# Designing a nanobody against a VapC family toxin

The target is a VapC family toxin of a type II toxin-antitoxin system from Gammaproteobacteria.

Target sequence: MSHYLIDSHILIWWLSNAANLNTNIKQIIENQDNTIWVSVATIWEIGIKQNLGKLNISEDLLAAINDEDFKILRINEHHANYAAKLPLHHKDPFDRMLIAQATIENIPIISQDDIFHQYLPFPFLNNLGT

Starting nanobody (both chains are numbered sequentially): QVQLQESGGGLVQPGGSLRLSCAASGDVSTIKRVGWYRQSPGKQRELVATIGKSGWTIHVYSVKGRFTISRENAKNAWYLQMNSLKPEDTGVYYCHAVLKLLLESWGQGTQVTVSS

Backbone model:
Amino acid sequence: MSHYLIDSHILIWWLSNAANLNTNIKQIIENQDNTIWVSVATIWEIGIKQNLGKLNISEDLLAAINDEDFKILRINEHHANYAAKLPLHHKDPFDRMLIAQATIENIPIISQDDIFHQYLPFPFLNNLGT
Amino acid sequence: QVQLQESGGGLVQPGGSLRLSCAASGDVSTIKRVGWYRQSPGKQRELVATIGKSGWTIHVYSVKGRFTISRENAKNAWYLQMNSLKPEDTGVYYCHAVLKLLLESWGQGTQVTVSS
């Protein structure tokens, strides 16, 4: 049984059956033996950035996450403290929170954004198309 | 297996309305999500809207405020209410179901033509 933390783009692309979602990532998410986590930070990010990517999600994103049997990863004080000390390779605080949570919880991040490589070492699953 | 049958397409003037229906039969309990897709002449098939089991929805930006996806659980039916129709909404509209284990089922499509 493997655990994975998905970013906001992966979540939206999965829910909308988007063609640009990598096939290997789809296979990991569809595998019922895997546990897929969605951070509270991602829920917050999507709520702020509704309509980004040309989609309007209903106000009940939590219902969508639950329908997919995804788990919600809460933020604690250790996550916040770690994230605050990360190098500013990426301006997006939501991405830095995901890195902190992935590192502390030892859960690899699934993303198609290569910026996460700049925060090595941490658990990261990024090259599923090659 | 799940079979999907669309109905409700037709010819309508700009500004008009249509309601598409999708009826499911077979192993309907395996349906996780239903969506409407459309294919305009010369274009690839594209998502219009999706509705999940608990009632959450996604609509693409181009139809926001004009189209509404809905479901009627007692009839295993899904609907697309299309208001304020424009010529660019012309195309074949397909009902699509995502099933357990990411299996899929497609309807045969219904033509919507928006023209004076």

All structures and binding effects described here are computed predictions, not measurements.

## 1. His59Asn

Replacing His59 with Asn in CDR2 increases predicted affinity. Both residues form a backbone-to-backbone hydrogen bond with target Asn56, so the contacts do not explain the gain. This mutant becomes the running best.

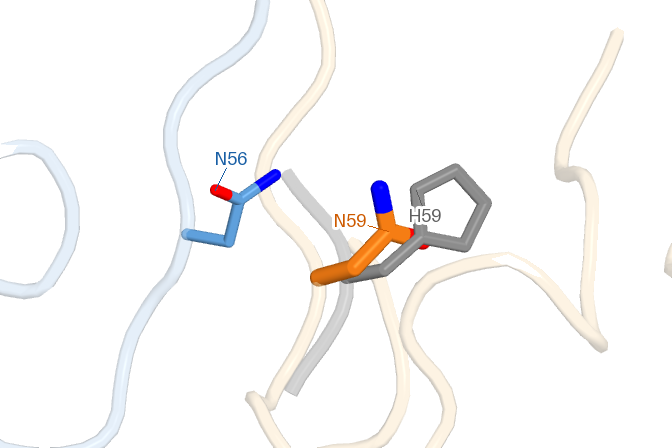
His59Asn beside target Asn56, with the old side chain gray, the new one orange and the target blue. In every panel, a dashed line is a polar contact in that particular model; the text goes by what most predictions agree on, which may be fewer bonds.

## 2. Thr50Ile, Thr57Lys, Leu101Gly

With Thr50Ile and Thr57Lys in CDR2 and Leu101Gly in CDR3, the modelled interaction gets stronger. Thr50 only grazes target Leu15 and Ser16, whereas the larger, nonpolar Ile packs against Ser16. Binder positions 57 and 101 keep their backbone hydrogen bonds to target Ser58 and Glu30, respectively. Closer packing is a plausible cause, but no replacement is isolated. All three carry forward.

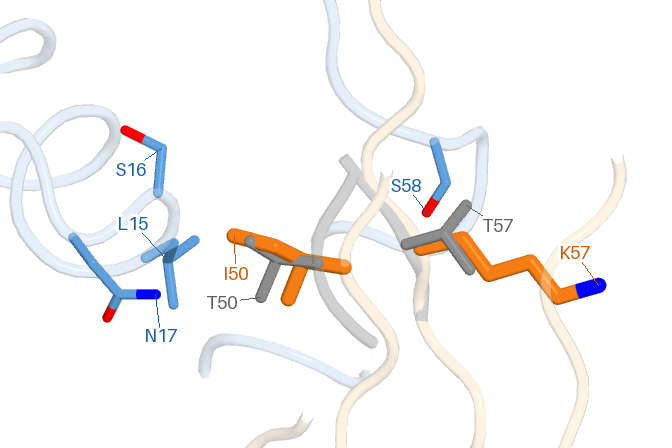
Thr57Lys and Thr50Ile with target Leu15, Ser16, Asn17 and Ser58.

## 3. Ile50Thr, Lys57Thr, Asn59His

Reverting CDR2 through Ile50Thr, Lys57Thr and Asn59His sharply decreases predicted affinity. Binder positions 50 and 58 both stop packing on target Ser16, although framework Tyr37 gains a hydrogen bond to its backbone. Positions 57 and 59 still bond through their main chains. Only Gly101 now distinguishes this mutant from the start, suggesting that the earlier gains depend on the CDR2 replacements. The running best stands.

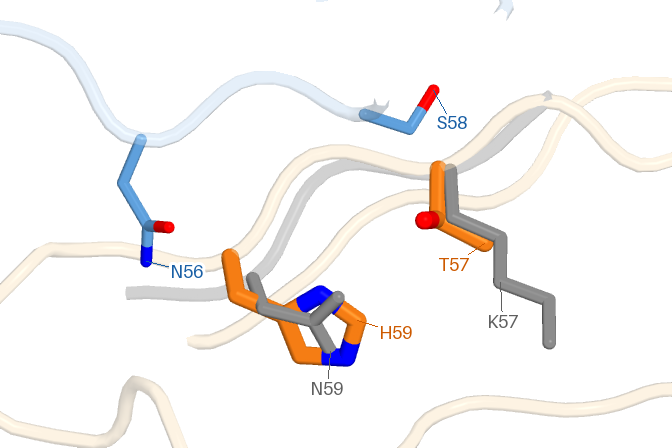
Lys57Thr and Asn59His with target Asn56 and Ser58.

## 4. Lys32Arg

Lys32Arg in CDR1 leaves predicted affinity about the same. Lys forms salt bridges with target Glu30 and Glu68. Arg keeps the Glu30 bridge alone, while framework Tyr61 gains packing on target Asn51. Either positive side chain seems to suit this acidic patch, and Lys stays for now.

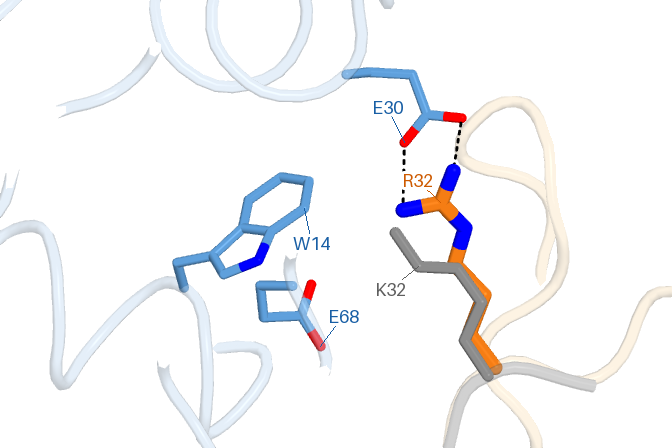
Lys32Arg with target Trp14, Glu30 and Glu68.

## 5. Arg33Val, Lys53Thr, Ser54Thr, Leu102Tyr

The modelled interaction becomes much weaker with Arg33Val, Lys53Thr, Ser54Thr and Leu102Tyr. No reliable pose emerges, so only the old contacts can guide us.

In the running best, CDR1 Arg33 hydrogen-bonds to the backbone of target Trp14 and forms a salt bridge with Glu68, which a Val side chain cannot do. CDR2 Lys53 and Ser54 bond to target Asp67, and CDR3 Leu102 lies against target Trp14, Lys26, Gln27 and Glu30. Disturbing any of these could contribute. The mutant is dropped.

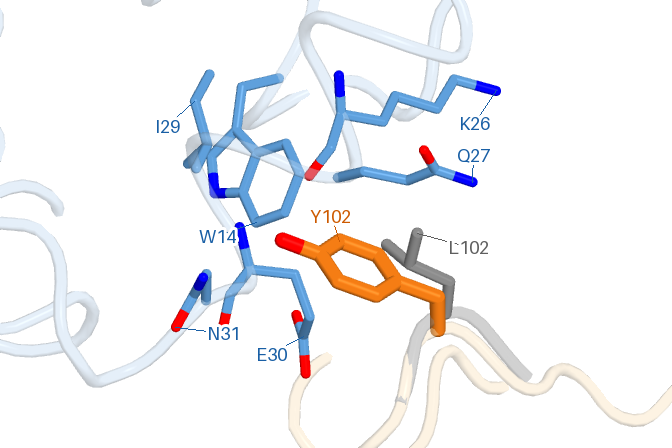
Leu102Tyr, laid onto the earlier design's pose, near target Trp14, Lys26, Gln27 and Glu30.

## 6. Arg33Ser, Asn59Gln, His96Leu, Leu102Met

Combining Arg33Ser, Asn59Gln, His96Leu and Leu102Met greatly decreases predicted affinity. The short, neutral Ser33 holds no lasting contact with the target. Met102 retains target Lys26 and Glu30 but loses Trp14 and Gln27, and binder Trp56 leaves target Asp60.

Gln59 still bonds to target Asn56 and adds packing on target Ser58, and binder Glu104 gains a hydrogen bond to target Asn17. CDR3 position 96 only brushes Asn17 with either residue. The losses at 33 and 102 probably outweigh these additions, and nothing is kept.

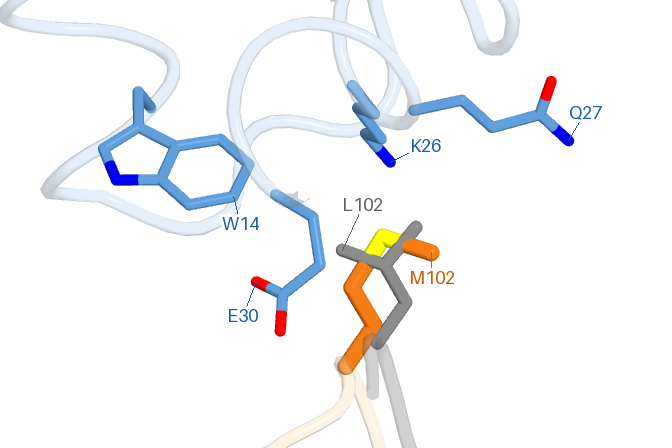
Leu102Met with target Trp14, Lys26, Gln27 and Glu30.

## 7. Gly52Arg, Trp56Phe, Ile58Tyr

Gly52Arg, Trp56Phe and Ile58Tyr, all in CDR2, make the modelled interaction far weaker. Where Gly52 hardly meets the target, Arg reaches the Trp14 and Leu15 backbone and pairs with Glu68. Meanwhile, binder Lys32 loses its salt bridges and Arg33 its bond to Trp14. The new Arg may be competing for partners that CDR1 already serves.

Phe56 still packs but lacks the ring NH of Trp, and the hydrogen bond to target Asp67 disappears. Tyr58 trades target Leu15 for Asn56. The running best is unchanged.

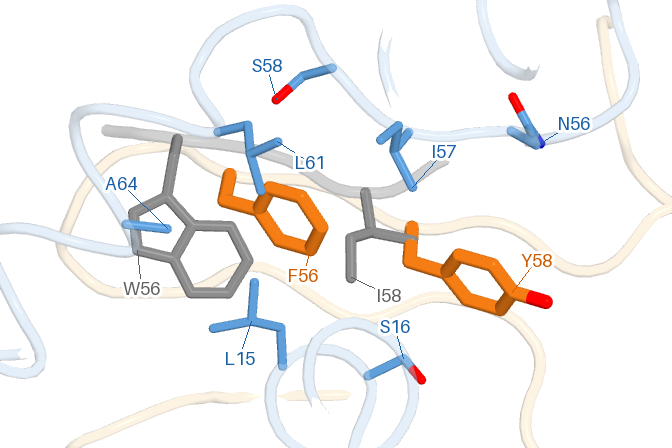
Trp56Phe and Ile58Tyr with target Leu15, Ser16, Asn56, Ile57 and Ala64.

## 8. Arg33Leu, Lys53Tyr, Val98Ser, Gly101Leu

Predicted affinity decreases steeply with Arg33Leu, Lys53Tyr, Val98Ser and Gly101Leu, and the binder cannot be placed with confidence. Leu33 has no charge to offer target Glu68, making it a likely contributor. Lys53 and Gly101 had bonded through their backbones, and CDR3 Val98 had packed on target Asn17. Their shares of the loss are unknown, and the mutant is discarded.

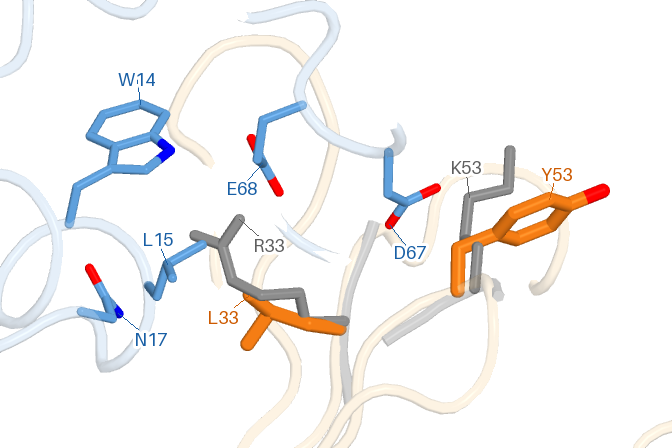
Arg33Leu and Lys53Tyr with target Trp14, Leu15, Asn17, Asp67 and Glu68.

## 9. Val98Tyr, Lys100Ile, Leu102Lys

Three CDR3 replacements, Val98Tyr, Lys100Ile and Leu102Lys, weaken the modelled interaction considerably. Tyr98 exchanges packing on target Asn17 for a hydrogen bond to Glu30, and Ile100 loses the faint Glu30 contact that Lys had. Lys102 packs on Glu30 alone, giving up Trp14, Lys26 and Gln27. Compact, nonpolar Leu may suit this helical surface better than a flexible, charged chain.

Binder Lys32 also loses its bridge to target Glu30, and Lys53 its bond to target Asp67. None of the replacements carries forward.

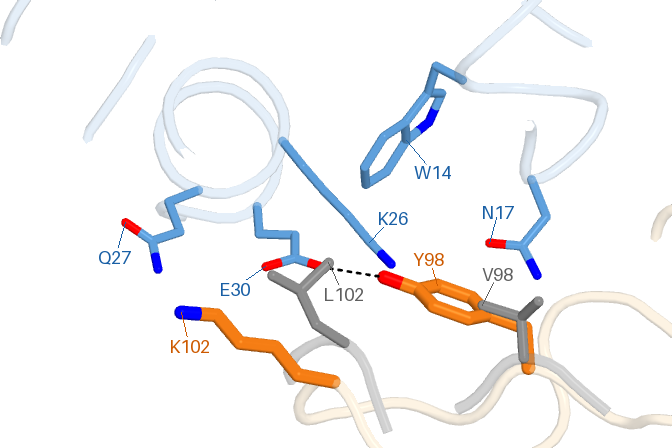
Leu102Lys and Val98Tyr with target Trp14, Asn17, Lys26, Gln27 and Glu30.

## 10. Lys32Asp, Ile50Met, Trp56Phe, Leu102Ile

Lys32Asp, Ile50Met, Trp56Phe and Leu102Ile bring a large decrease in predicted affinity, with no trustworthy pose. Asp32 would put a negative charge where Lys paired with target Glu30 and Glu68, so repulsion is a reasonable suspect. Phe56 again removes a hydrogen-bond donor, while Met50 and Ile102 reshape packing side chains. These effects cannot be separated, and the running best holds.

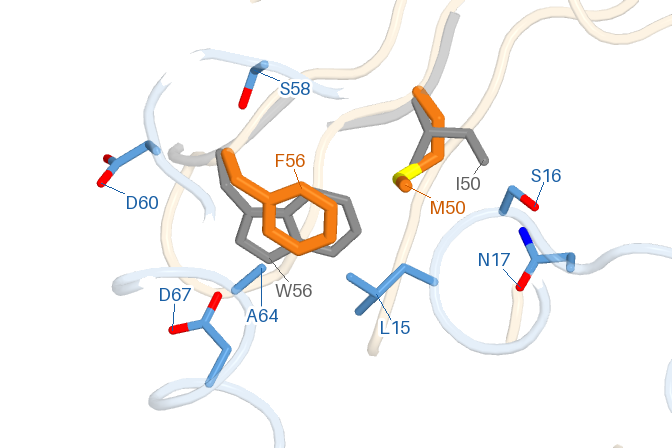
Trp56Phe and Ile50Met, laid onto the earlier design's pose, near target Leu15, Ser16, Asp60, Ala64 and Asp67.

## 11. Lys100Tyr

After Lys100Tyr, the modelled interaction is essentially unchanged. Both residues merely skim target Glu30, so the charge at this CDR3 position appears to matter little. The replacement is not adopted here.

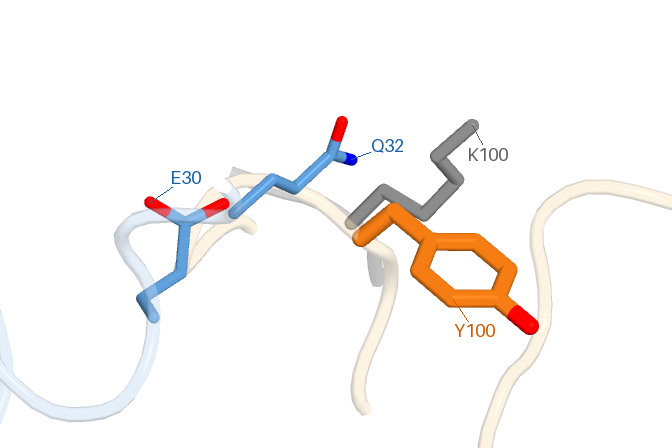
Lys100Tyr with target Glu30 and Gln32.

## 12. Gly101Phe

Gly101Phe makes no appreciable difference to predicted affinity. The hydrogen bond to target Glu30 comes from the binder's backbone and survives, which may explain why such different residues are tolerated. Binder Arg33 also gains a bond to the backbone of target Leu15. Gly stays.

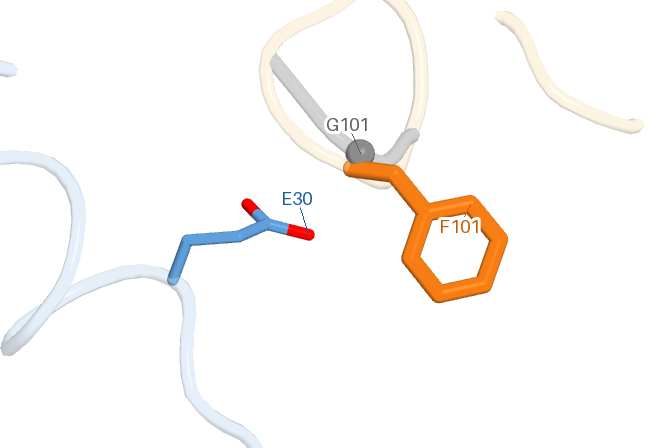
Gly101Phe beside target Glu30.

## 13. Lys32Arg, Ile58Leu, Val98Ala, Lys100Tyr

Predicted affinity increases with Lys32Arg, Ile58Leu, Val98Ala and Lys100Tyr. This time Arg32 bridges both target Glu30 and Glu68 and also packs on Trp14. Leu58 keeps target Ser16 and Ile57 while exchanging Leu15 for Leu55. Ala98 pulls back from target Asn17, and Tyr100 remains peripheral.

Elsewhere, binder Arg33 adds packing and a hydrogen bond with target Leu15, and binder Tyr37 bonds to Asn17. Arg32 and Tyr100 were each neutral alone, so the gain may come from Leu58, Ala98 or the combination. This mutant becomes the running best.

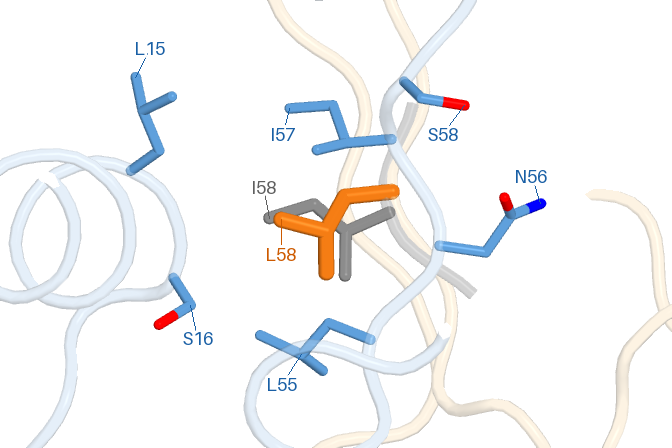
Ile58Leu with target Leu15, Ser16, Leu55 and Ile57.

## 14. Lys57Thr, Asn59His, Ala98Val, Gly101Asp

The modelled interaction gets weaker with Lys57Thr, Asn59His, Ala98Val and Gly101Asp. In the running best, the Lys57 backbone now bonds to target Asp60, a link that Thr lacks. His59 keeps the bond to target Asn56. Val98 regains packing on target Asn17, while binder Arg33 loses its contacts with Asn17 and Leu15. Asp101 preserves the backbone bond but sets a negative charge beside target Glu30, which is probably unfavorable. The mutant is set aside.

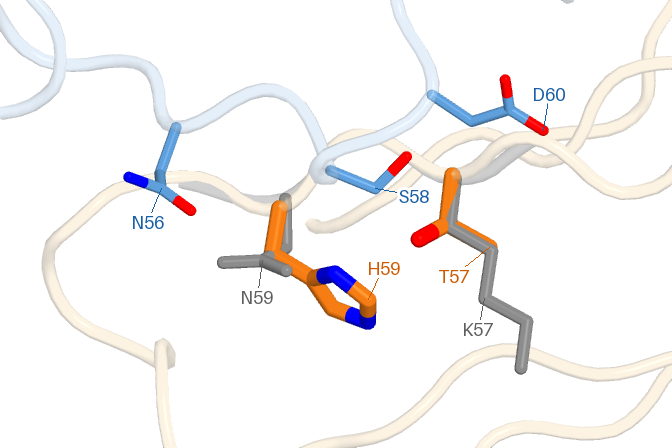
Asn59His and Lys57Thr with target Asn56, Ser58 and Asp60.

## 15. Arg33Tyr

Arg33Tyr decreases predicted affinity. Arg bonds to target Asn17 and the backbone of Trp14 and Leu15, packs on Leu15 and pairs with Glu68. Tyr only brushes the stretch from Trp14 to Asn17, and neighboring binder Arg32 loses its bridge to target Glu30. This single replacement isolates the value of Arg33, which likely lies in its reach, charge and hydrogen-bond donors. Arg is retained.

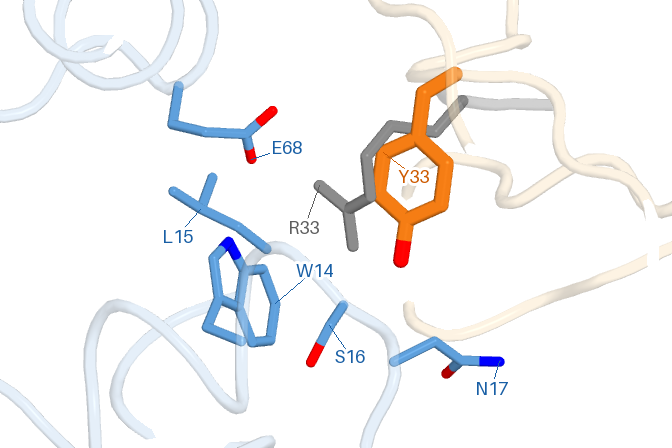
Arg33Tyr with target Trp14, Leu15, Ser16, Asn17 and Glu68.

## 16. Arg32Lys, Ile50Thr, Asn59His, Tyr100Pro

With Arg32Lys, Ile50Thr, Asn59His and Tyr100Pro, predicted affinity decreases greatly. Lys32 keeps target Glu30 but loses Glu68 and Trp14, Thr50 stops packing on target Ser16, and binder Arg33 loses its hold on Trp14 and Leu15. His59 and Pro100 contact the target much as their predecessors do, though Pro may constrain CDR3. The loss could have several sources, and the running best remains.

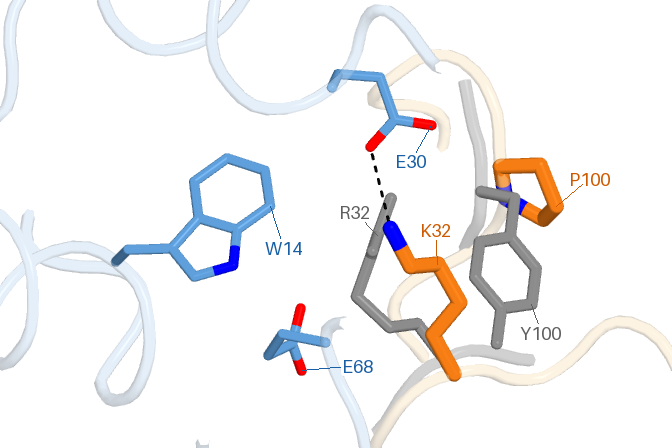
Arg32Lys and Tyr100Pro with target Trp14, Glu30 and Glu68.

## The final design and what the predictions favor

Mutant 13 is the best overall, with a confidently modelled interface and much higher predicted affinity than the start. It carries Lys32Arg, Thr50Ile, Thr57Lys, Ile58Leu, His59Asn, Val98Ala, Lys100Tyr and Leu101Gly.

Final sequence: QVQLQESGGGLVQPGGSLRLSCAASGDVSTIRRVGWYRQSPGKQRELVAIIGKSGWKLNVYSVKGRFTISRENAKNAWYLQMNSLKPEDTGVYYCHAALYGLLESWGQGTQVTVSS

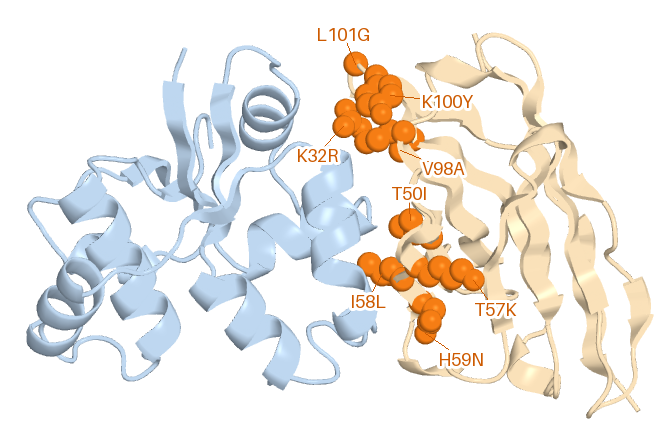
The final complex, with the target pale blue, the binder pale orange and side chains that differ from the start as orange spheres.

The predictions favor positive side chains at binder positions 32 and 33, facing target Glu30 and Glu68. The clearest case is Arg33, which also bonds to the target backbone.

In CDR2, they favor aliphatic Ile50 and Leu58 around target Ser16, and Trp56, which packs against the target's helices while bonding to Asp67. Lys53, Ser54, Lys57 and Asn59 supply backbone hydrogen bonds, although the advantage of Asn59 remains unexplained. In CDR3, they favor Leu102 against target Trp14, Lys26, Gln27 and Glu30, with a small residue at 98 and some freedom at 100 and 101. Most of these preferences rest on combined replacements and are therefore tentative.

The predictions argue against removing Arg33, placing acidic residues near target Glu30 or Glu68, crowding CDR1's partners with Arg52, and giving up Ile50, Trp56 or Leu102.